Scientist: The target is a DUF1330 domain-containing protein.

Target sequence: MSRPRRPHSPLHRSDRRHVGRGGARTMTAYCLWNVRAVHDPAAMADYVAKVPPTVAQFGGEYLVVGGPLEPVEGEWRPDYPVLIRFPSMASARAWYDSPEYGALREQRLRATSGDAVFMDSSGVTEHLAPRPDAPSGRAH

Starting minibinder: MKELELSKEDIKIIVSEDYEEGLKKLRKLYEQYGLDELFKAVIKAIEEGKGTEMAENDERLPFMIHEFVVEVEQ

Structure prediction before any mutation:
Amino acid sequence: MSRPRRPHSPLHRSDRRHVGRGGARTMTAYCLWNVRAVHDPAAMADYVAKVPPTVAQFGGEYLVVGGPLEPVEGEWRPDYPVLIRFPSMASARAWYDSPEYGALREQRLRATSGDAVFMDSSGVTEHLAPRPDAPSGRAH
Amino acid sequence: MKELELSKEDIKIIVSEDYEEGLKKLRKLYEQYGLDELFKAVIKAIEEGKGTEMAENDERLPFMIHEFVVEVEQ
Repeated sequence: MSRPRRPHSPLHRSDRRHVGRGGARTMTAYCLWNVRAVHDPAAMADYVAKVPPTVAQFGGEYLVVGGPLEPVEGEWRPDYPVLIRFPSMASARAWYDSPEYGALREQRLRATSGDAVFMDSSGVTEHLAPRPDAPSGRAH
Repeated sequence: MKELELSKEDIKIIVSEDYEEGLKKLRKLYEQYGLDELFKAVIKAIEEGKGTEMAENDERLPFMIHEFVVEVEQ
């Protein structure tokens, strides 16, 4: 399916939504936290005041902070979810492991209980992407 | 010169179930005092509320501030 499509001239406007779709080398990463409990509210308040600039420095964007939540099915009931989008898993990891974030990360870990997972679509791209295989005459 | 001190009534509004009223209160304080004074006042309110019935409000206050900071800085 990676066969060429009819060449359509894209419009040459100053609108810059030019990031390729699907199969990009760098996949957007989504980082999800659930804060289950806050044990040290003052330390958490200090953390949340200082962390957003570090996220922005690495290209991150907050998509969800807390709520509201609407349970739809199943038993999972997050307490306080946070969802951050990064341009790539590499940038998310660079932020997470950075000196700029490091002390804040430790402060959050001492002040709260919760979970975090980073995810992207690299597995889908690697396993389900069209193969540039057989030179069949015309690909669809 | 402009120092902000949050009252218990301010905190109750900020962390109330009426999300929009809480955010509106934060916006007004932000416009009047700036972000730095708002943060100082939040931390002070949390520290002064330790060991009181307001402990639940102490836990929610960081979350309301987090959401607001993301809104104004992002």

Colleague: Every structure and outcome here comes from computation, with nothing measured at the bench.

Scientist: The first step is E73N, in the binder's fourth helix. What does the glutamate touch, and does replacing it matter?

Colleague: The starting design has no reliable placement on the target, so E73 has no partners to name. The variant ranks about level with it and is just as uncertainly placed. Removing this charge seems insufficient to settle the binder. The start remains the template, the best design so far, on which each change is made.

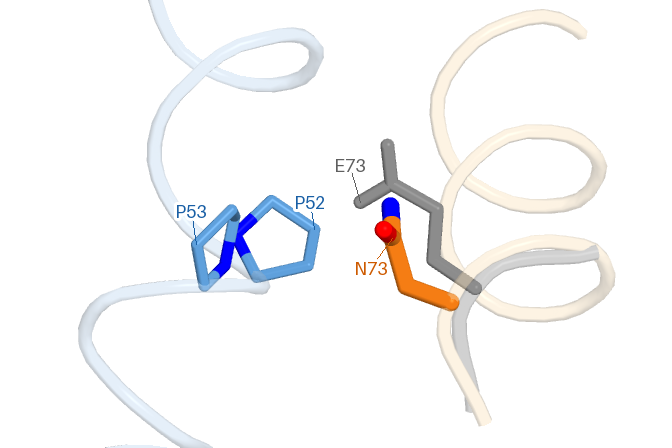
Binder change E73N near target P52 and P53, with the old side chain in gray, the new one in orange and target residues in blue. Here and below, any dashes link polar atoms that lie close in one sampled model; the text goes by what most predictions agree on, which may be fewer bonds.

Scientist: What about V70Y, in the same helix?

Colleague: The valine's contacts are likewise unknown, and with tyrosine the design ranks lower. No dependable binding arrangement emerges. The ring may be too bulky here, but that is a guess.

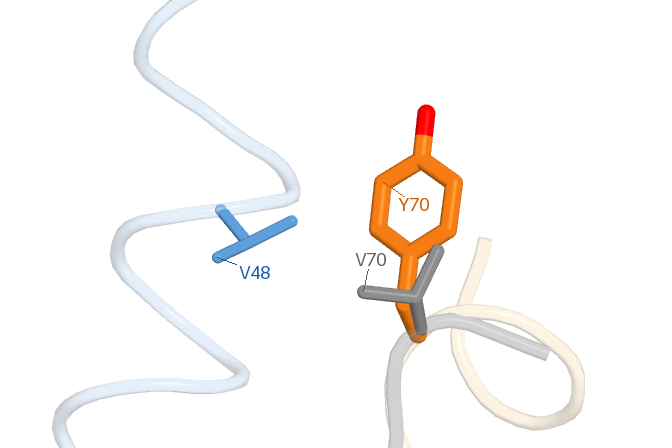
V70Y beside target V48, with the old binder overlaid on the new pose.

Scientist: And Q74Y, in the loop at the binder's tail?

Colleague: Q74 has no assignable partners, and the ranking hardly moves. The binder's position stays unresolved, which suggests that an aromatic ring at this tip does not anchor it.

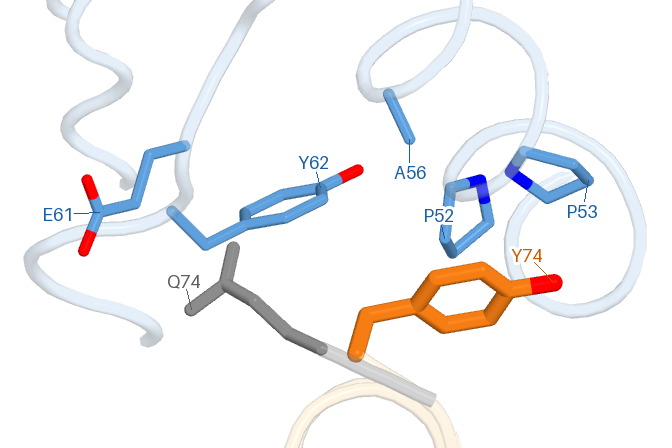
Q74Y with target P52, P53, A56, E61 and Y62.

Scientist: E47D shortens an acidic side chain in the binder's third helix. How does it fare?

Colleague: I can't say what E47 touches in the template, but the variant scores below it. Its placement is also uncertain, so contacts offer no explanation. Aspartate generally suits helices less well than glutamate, which could contribute.

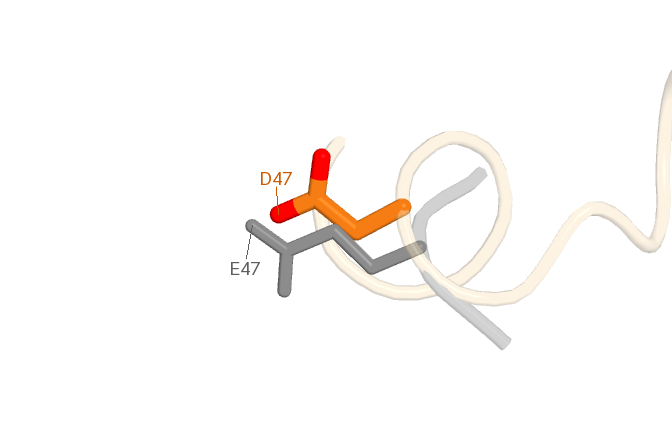
E47D with the old binder overlaid on the new pose and no target residue near enough to draw.

Scientist: Back in the fourth helix, what does E59N do?

Colleague: It replaces another glutamate with undefined contacts, and predicted binding is essentially unchanged. The asparagine does rest against target V38 in the modelled complex, but that brings no clear advantage, so the template keeps E59.

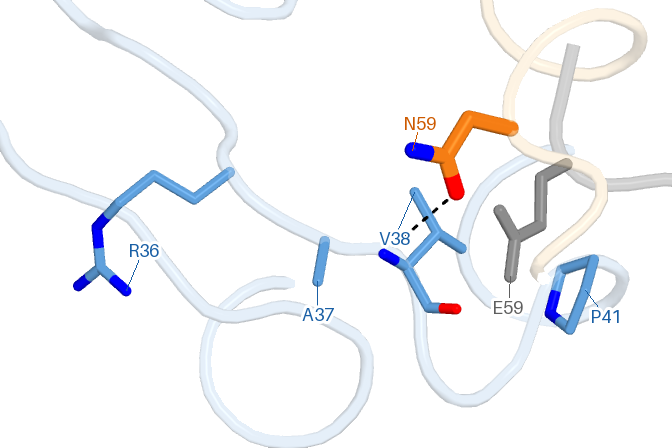
E59N with target R36, A37, V38 and P41.

Scientist: Suppose binder position 70 takes a leucine, V70L.

Colleague: The valine still has no established partners. Predicted binding is weaker with leucine, and the binder finds no trustworthy placement. Both leucine and tyrosine are larger than valine, so room may be limited here, though no contacts confirm it.

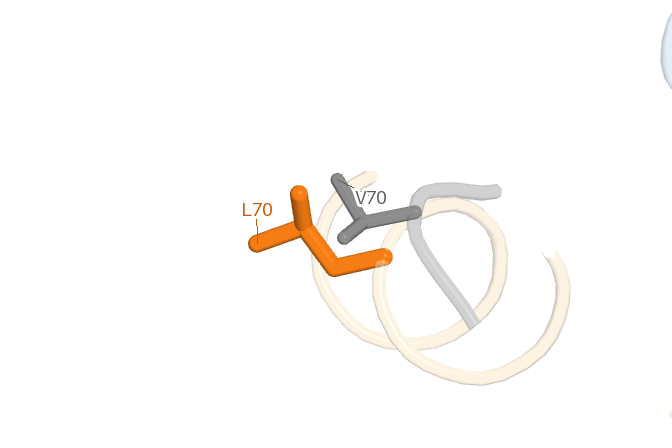
V70L with the old binder superimposed on the new pose and no target residue within drawing range.

Scientist: H66F swaps one ring for another in that helix. What happens?

Colleague: The histidine's surroundings on the target are undefined. With phenylalanine the design ranks higher and becomes the template. The binder now has a definite placement, with F66 nestled against target V48, Y62, V65 and V82. These form a hydrophobic patch spanning a helix and the strands, which probably accepts a nonpolar ring more readily than histidine, whose nitrogens need hydrogen-bond partners when buried.

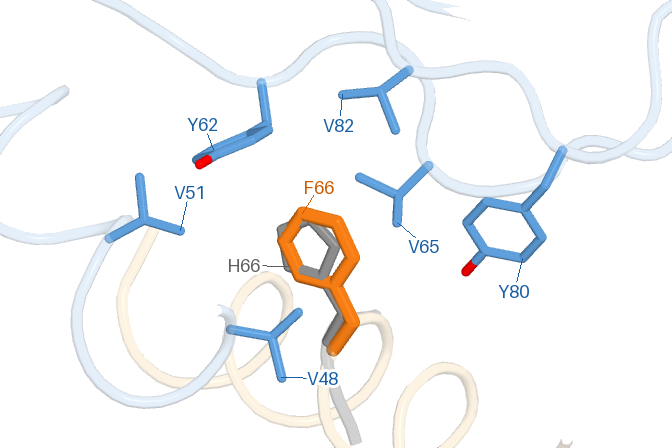
H66F among target V48, V51, Y62, V65, Y80 and V82.

Scientist: With F66 in place, the next step is V69D. Where does that valine sit?

Colleague: It lies a turn further along the fourth helix, against target P52. The aspartate variant ranks lower and loses its well-defined placement. A proline ring offers a carboxylate nothing to compensate for shedding water, which is the likely difficulty.

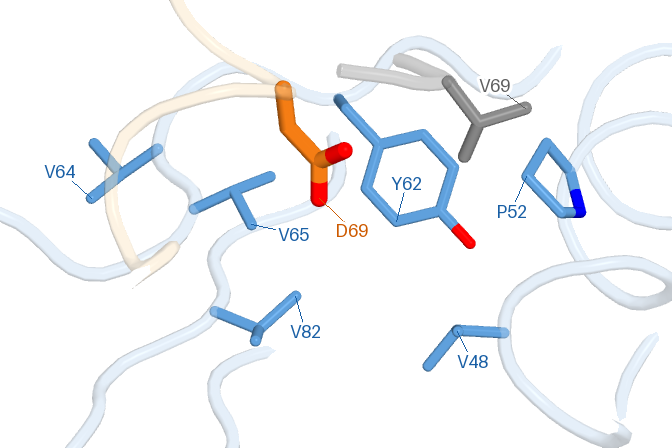
V69D overlaid on the earlier design's pose, near target residues including V48, P52 and Y62.

Scientist: How about I46K, in the binder's third helix?

Colleague: I46 leans on P41 and A42, at the start of a target helix. Lysine scores far below the template, and the complex can no longer be modelled with confidence. Those small nonpolar residues seem to need a hydrophobic partner, a role that a flexible, charged side chain fills poorly.

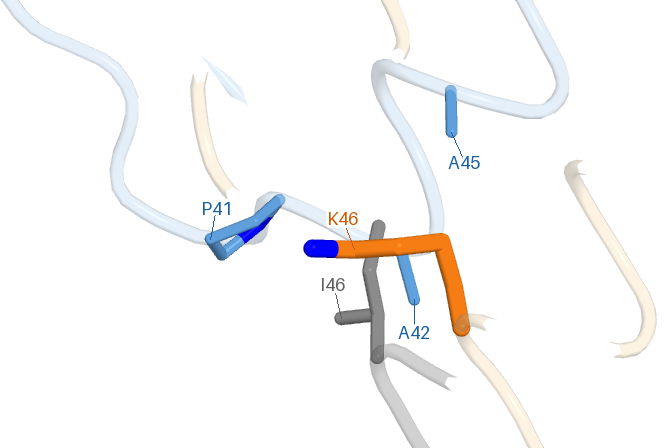
I46K beside target P41, A42 and A45.

Scientist: F63V puts a smaller hydrophobic residue in the fourth helix. What does it replace?

Colleague: It replaces a ring that contacts V35, V38 and Y80 on the target's strands. Predicted binding is much weaker, and the binder's position becomes uncertain. Valine probably cannot span those residues, and its branching near the backbone is also less favorable in a helix.

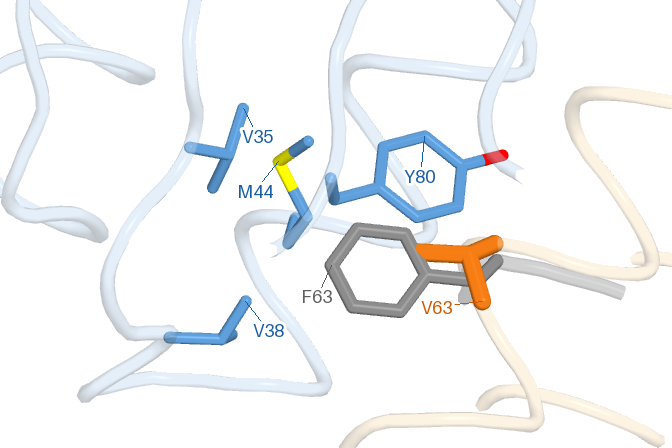
F63V with target V35, V38, M44 and Y80.

Scientist: What comes of I43T, in the third helix?

Colleague: The binder's I43 lies against target D46. Threonine ranks lower, and it touches target A42 instead. Although D46 is charged, a smaller, more polar neighbor brings no benefit, perhaps because isoleucine covers this face of the target helix more fully.

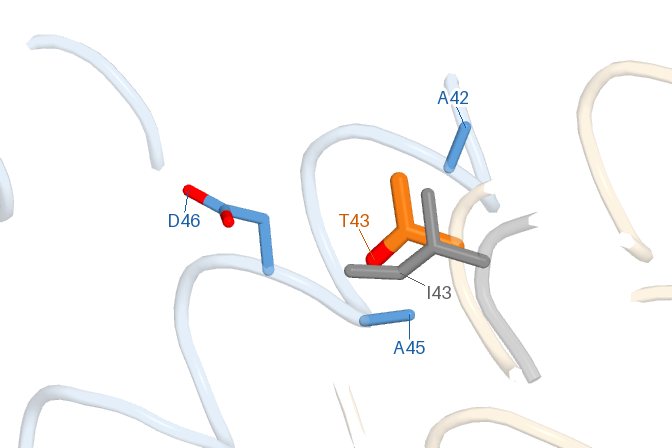
I43T near target A42, A45 and D46.

Scientist: Next is P62A. What is the proline doing?

Colleague: It sits in the binder's fourth helix, touching target P41, M44 and A45. The alanine design scores far above the template and takes its place, now carrying P62A/H66F. A62 itself touches only target A45, while binder F66 gains a contact with target Y80. Proline lacks the backbone hydrogen used in helical hydrogen bonds, so alanine may allow a more regular helix that seats F66 better. A residue can thus lose contacts while the whole design improves.

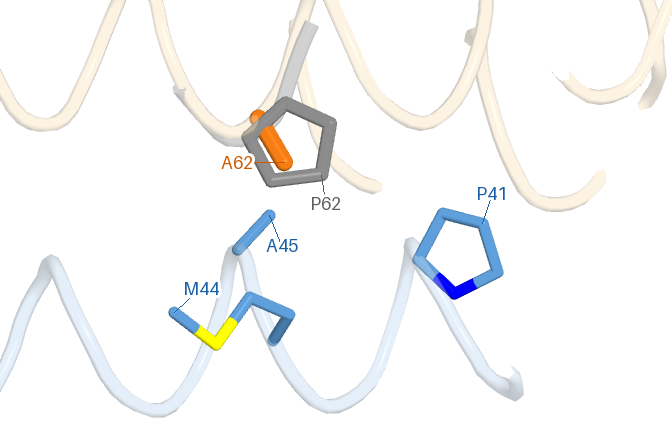
P62A with target P41, M44 and A45.

Scientist: I65L only rearranges a side chain in that helix. Does it register?

Colleague: I65 just grazes target V48. Predicted binding is stronger with leucine, so I65L joins the template. L65 makes full contact with V48, plausibly because branching further from the backbone puts its bulk where the valine is. Leucine also tends to favor helices.

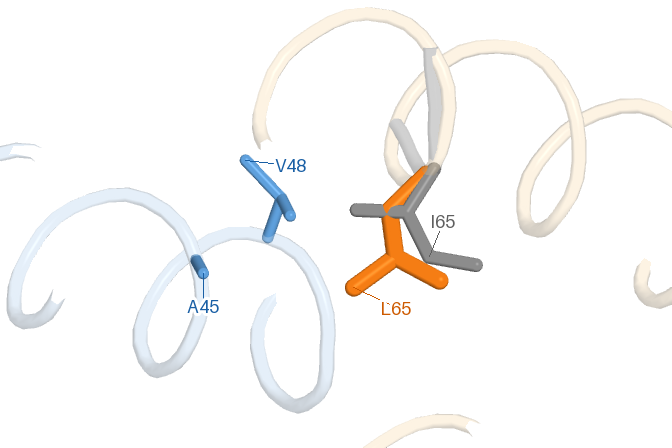
I65L beside target A45 and V48.

Scientist: What does F63N do on this template?

Colleague: Binder F63 still spans target V35, V38 and Y80, and the asparagine variant ranks lower. N63 keeps contact with Y80 and hydrogen-bonds to it through the binder's backbone, but loses both valines. Meanwhile binder F66 trades target Y80 for M44. Together with F63V, this suggests that the site favors a broad nonpolar surface, which the new hydrogen bond does not replace. F63 stays.

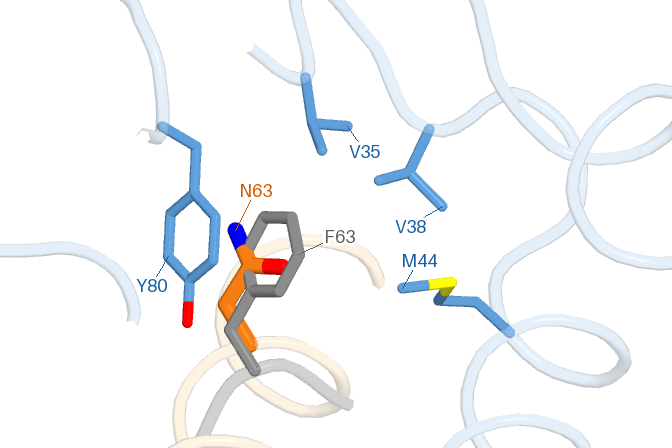
F63N among target V35, V38, M44 and Y80.

Scientist: F39A removes a different ring, from the binder's third helix. How does that compare?

Colleague: F39 rests on target A49. The alanine version ranks higher and is carried forward. A39 only brushes A49, but binder L65 now reaches target A45, and binder V69 reaches A49. The ring may have been keeping the fourth helix from settling against the target helix.

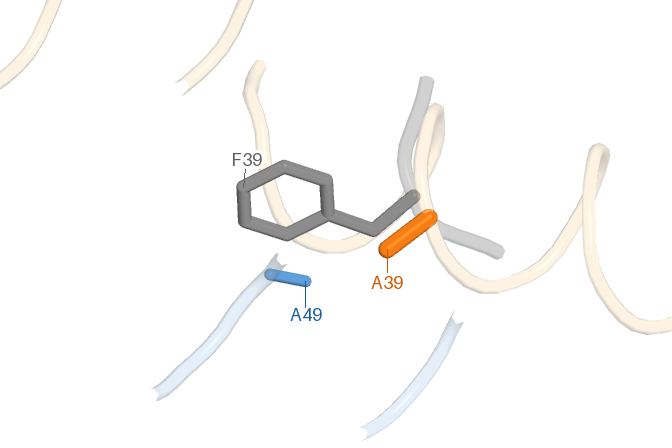
F39A next to target A49.

Scientist: And L65K, back in the fourth helix?

Colleague: At this point L65 contacts target A45 and V48. With lysine, predicted binding is far weaker, and no reliable placement remains. Burying a charge against those nonpolar side chains is probably costly. Of isoleucine, leucine and lysine, leucine seems to combine shape and hydrophobicity best.

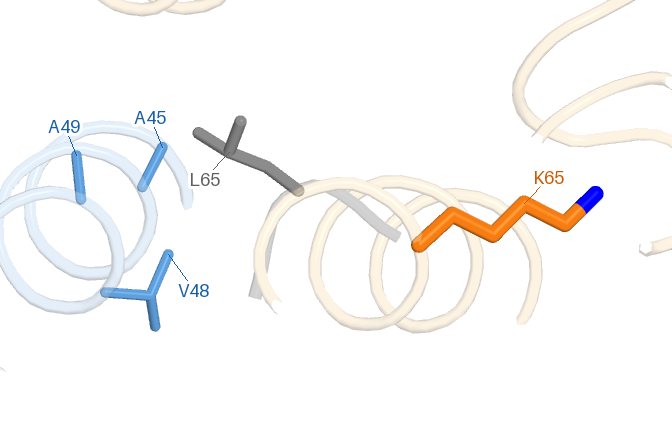
L65K overlaid on the earlier design's pose, with target A45, V48 and A49.

Scientist: E73N comes up again, this time on the current template. What is the result?

Colleague: Here binder E73 makes only glancing contact with target P53. The variant ranks about the same, so the template keeps its glutamate. N73 lies against target P52 and P53 and hydrogen-bonds to the backbone of P52. The contacts don't explain why these additions bring no gain.

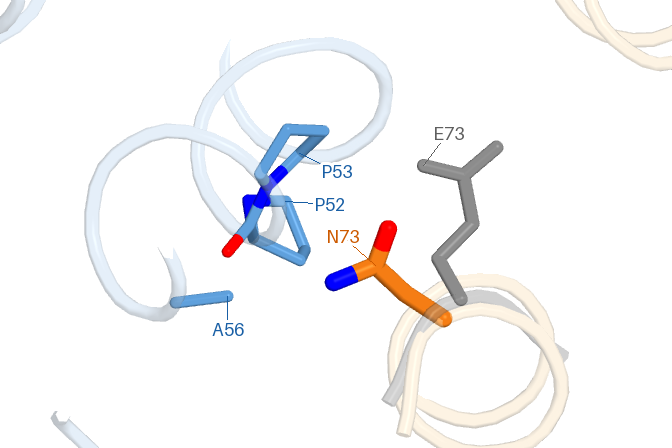
E73N with target P52, P53 and A56.

Scientist: Which design is best overall?

Colleague: It is the one carrying F39A/P62A/I65L/H66F, which ranks far higher than the start and has a confidently predicted interface.

Final sequence: MKELELSKEDIKIIVSEDYEEGLKKLRKLYEQYGLDELAKAVIKAIEEGKGTEMAENDERLAFMLFEFVVEVEQ

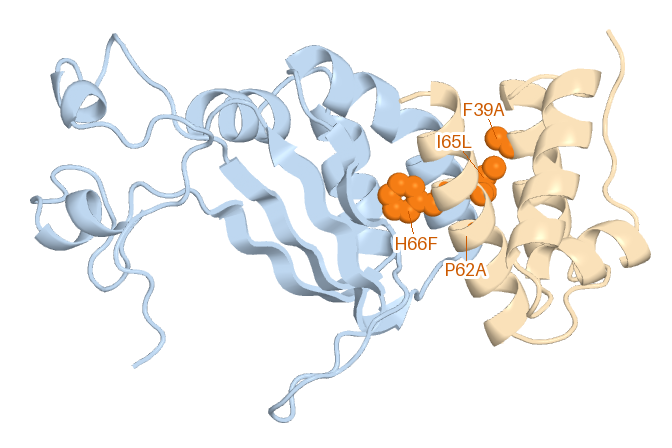
The whole final complex, with the target in pale blue, the binder in pale orange and the side chains that differ from the start as orange spheres.

Scientist: So what does this target want from a binder?

Colleague: The predictions favor a largely hydrophobic face on the binder's fourth helix, built around two aromatic rings. F66 meets target V48, Y62, V65, Y80 and V82, while F63 covers target V35, V38 and Y80. Aliphatic residues follow the target helix: L65 on A45 and V48, V69 on A49 and P52, and, from the binder's third helix, I46 on P41 and A42 and I43 on A45 and D46. Alanine is preferred to proline at binder position 62 and to phenylalanine at 39, apparently because it lets neighbors fit better.

Around that core, binder V70 touches target Y62 and V65, binder E67 hydrogen-bonds to target Y80, and binder Q74 hydrogen-bonds to the backbone of target Y62, though no step isolates the value of those bonds.

Scientist: And what should a design avoid?

Colleague: The predictions disfavor lysine at binder positions 46 and 65, aspartate at 69, and smaller replacements for F63 or I43. Larger residues at 70 and aspartate at 47 also rank lower, although that evidence comes from designs with uncertain placement. An added hydrogen bond is no guarantee of a higher rank. What the predictions favor most is well-fitted nonpolar side chains on a helix free to lie close against the target.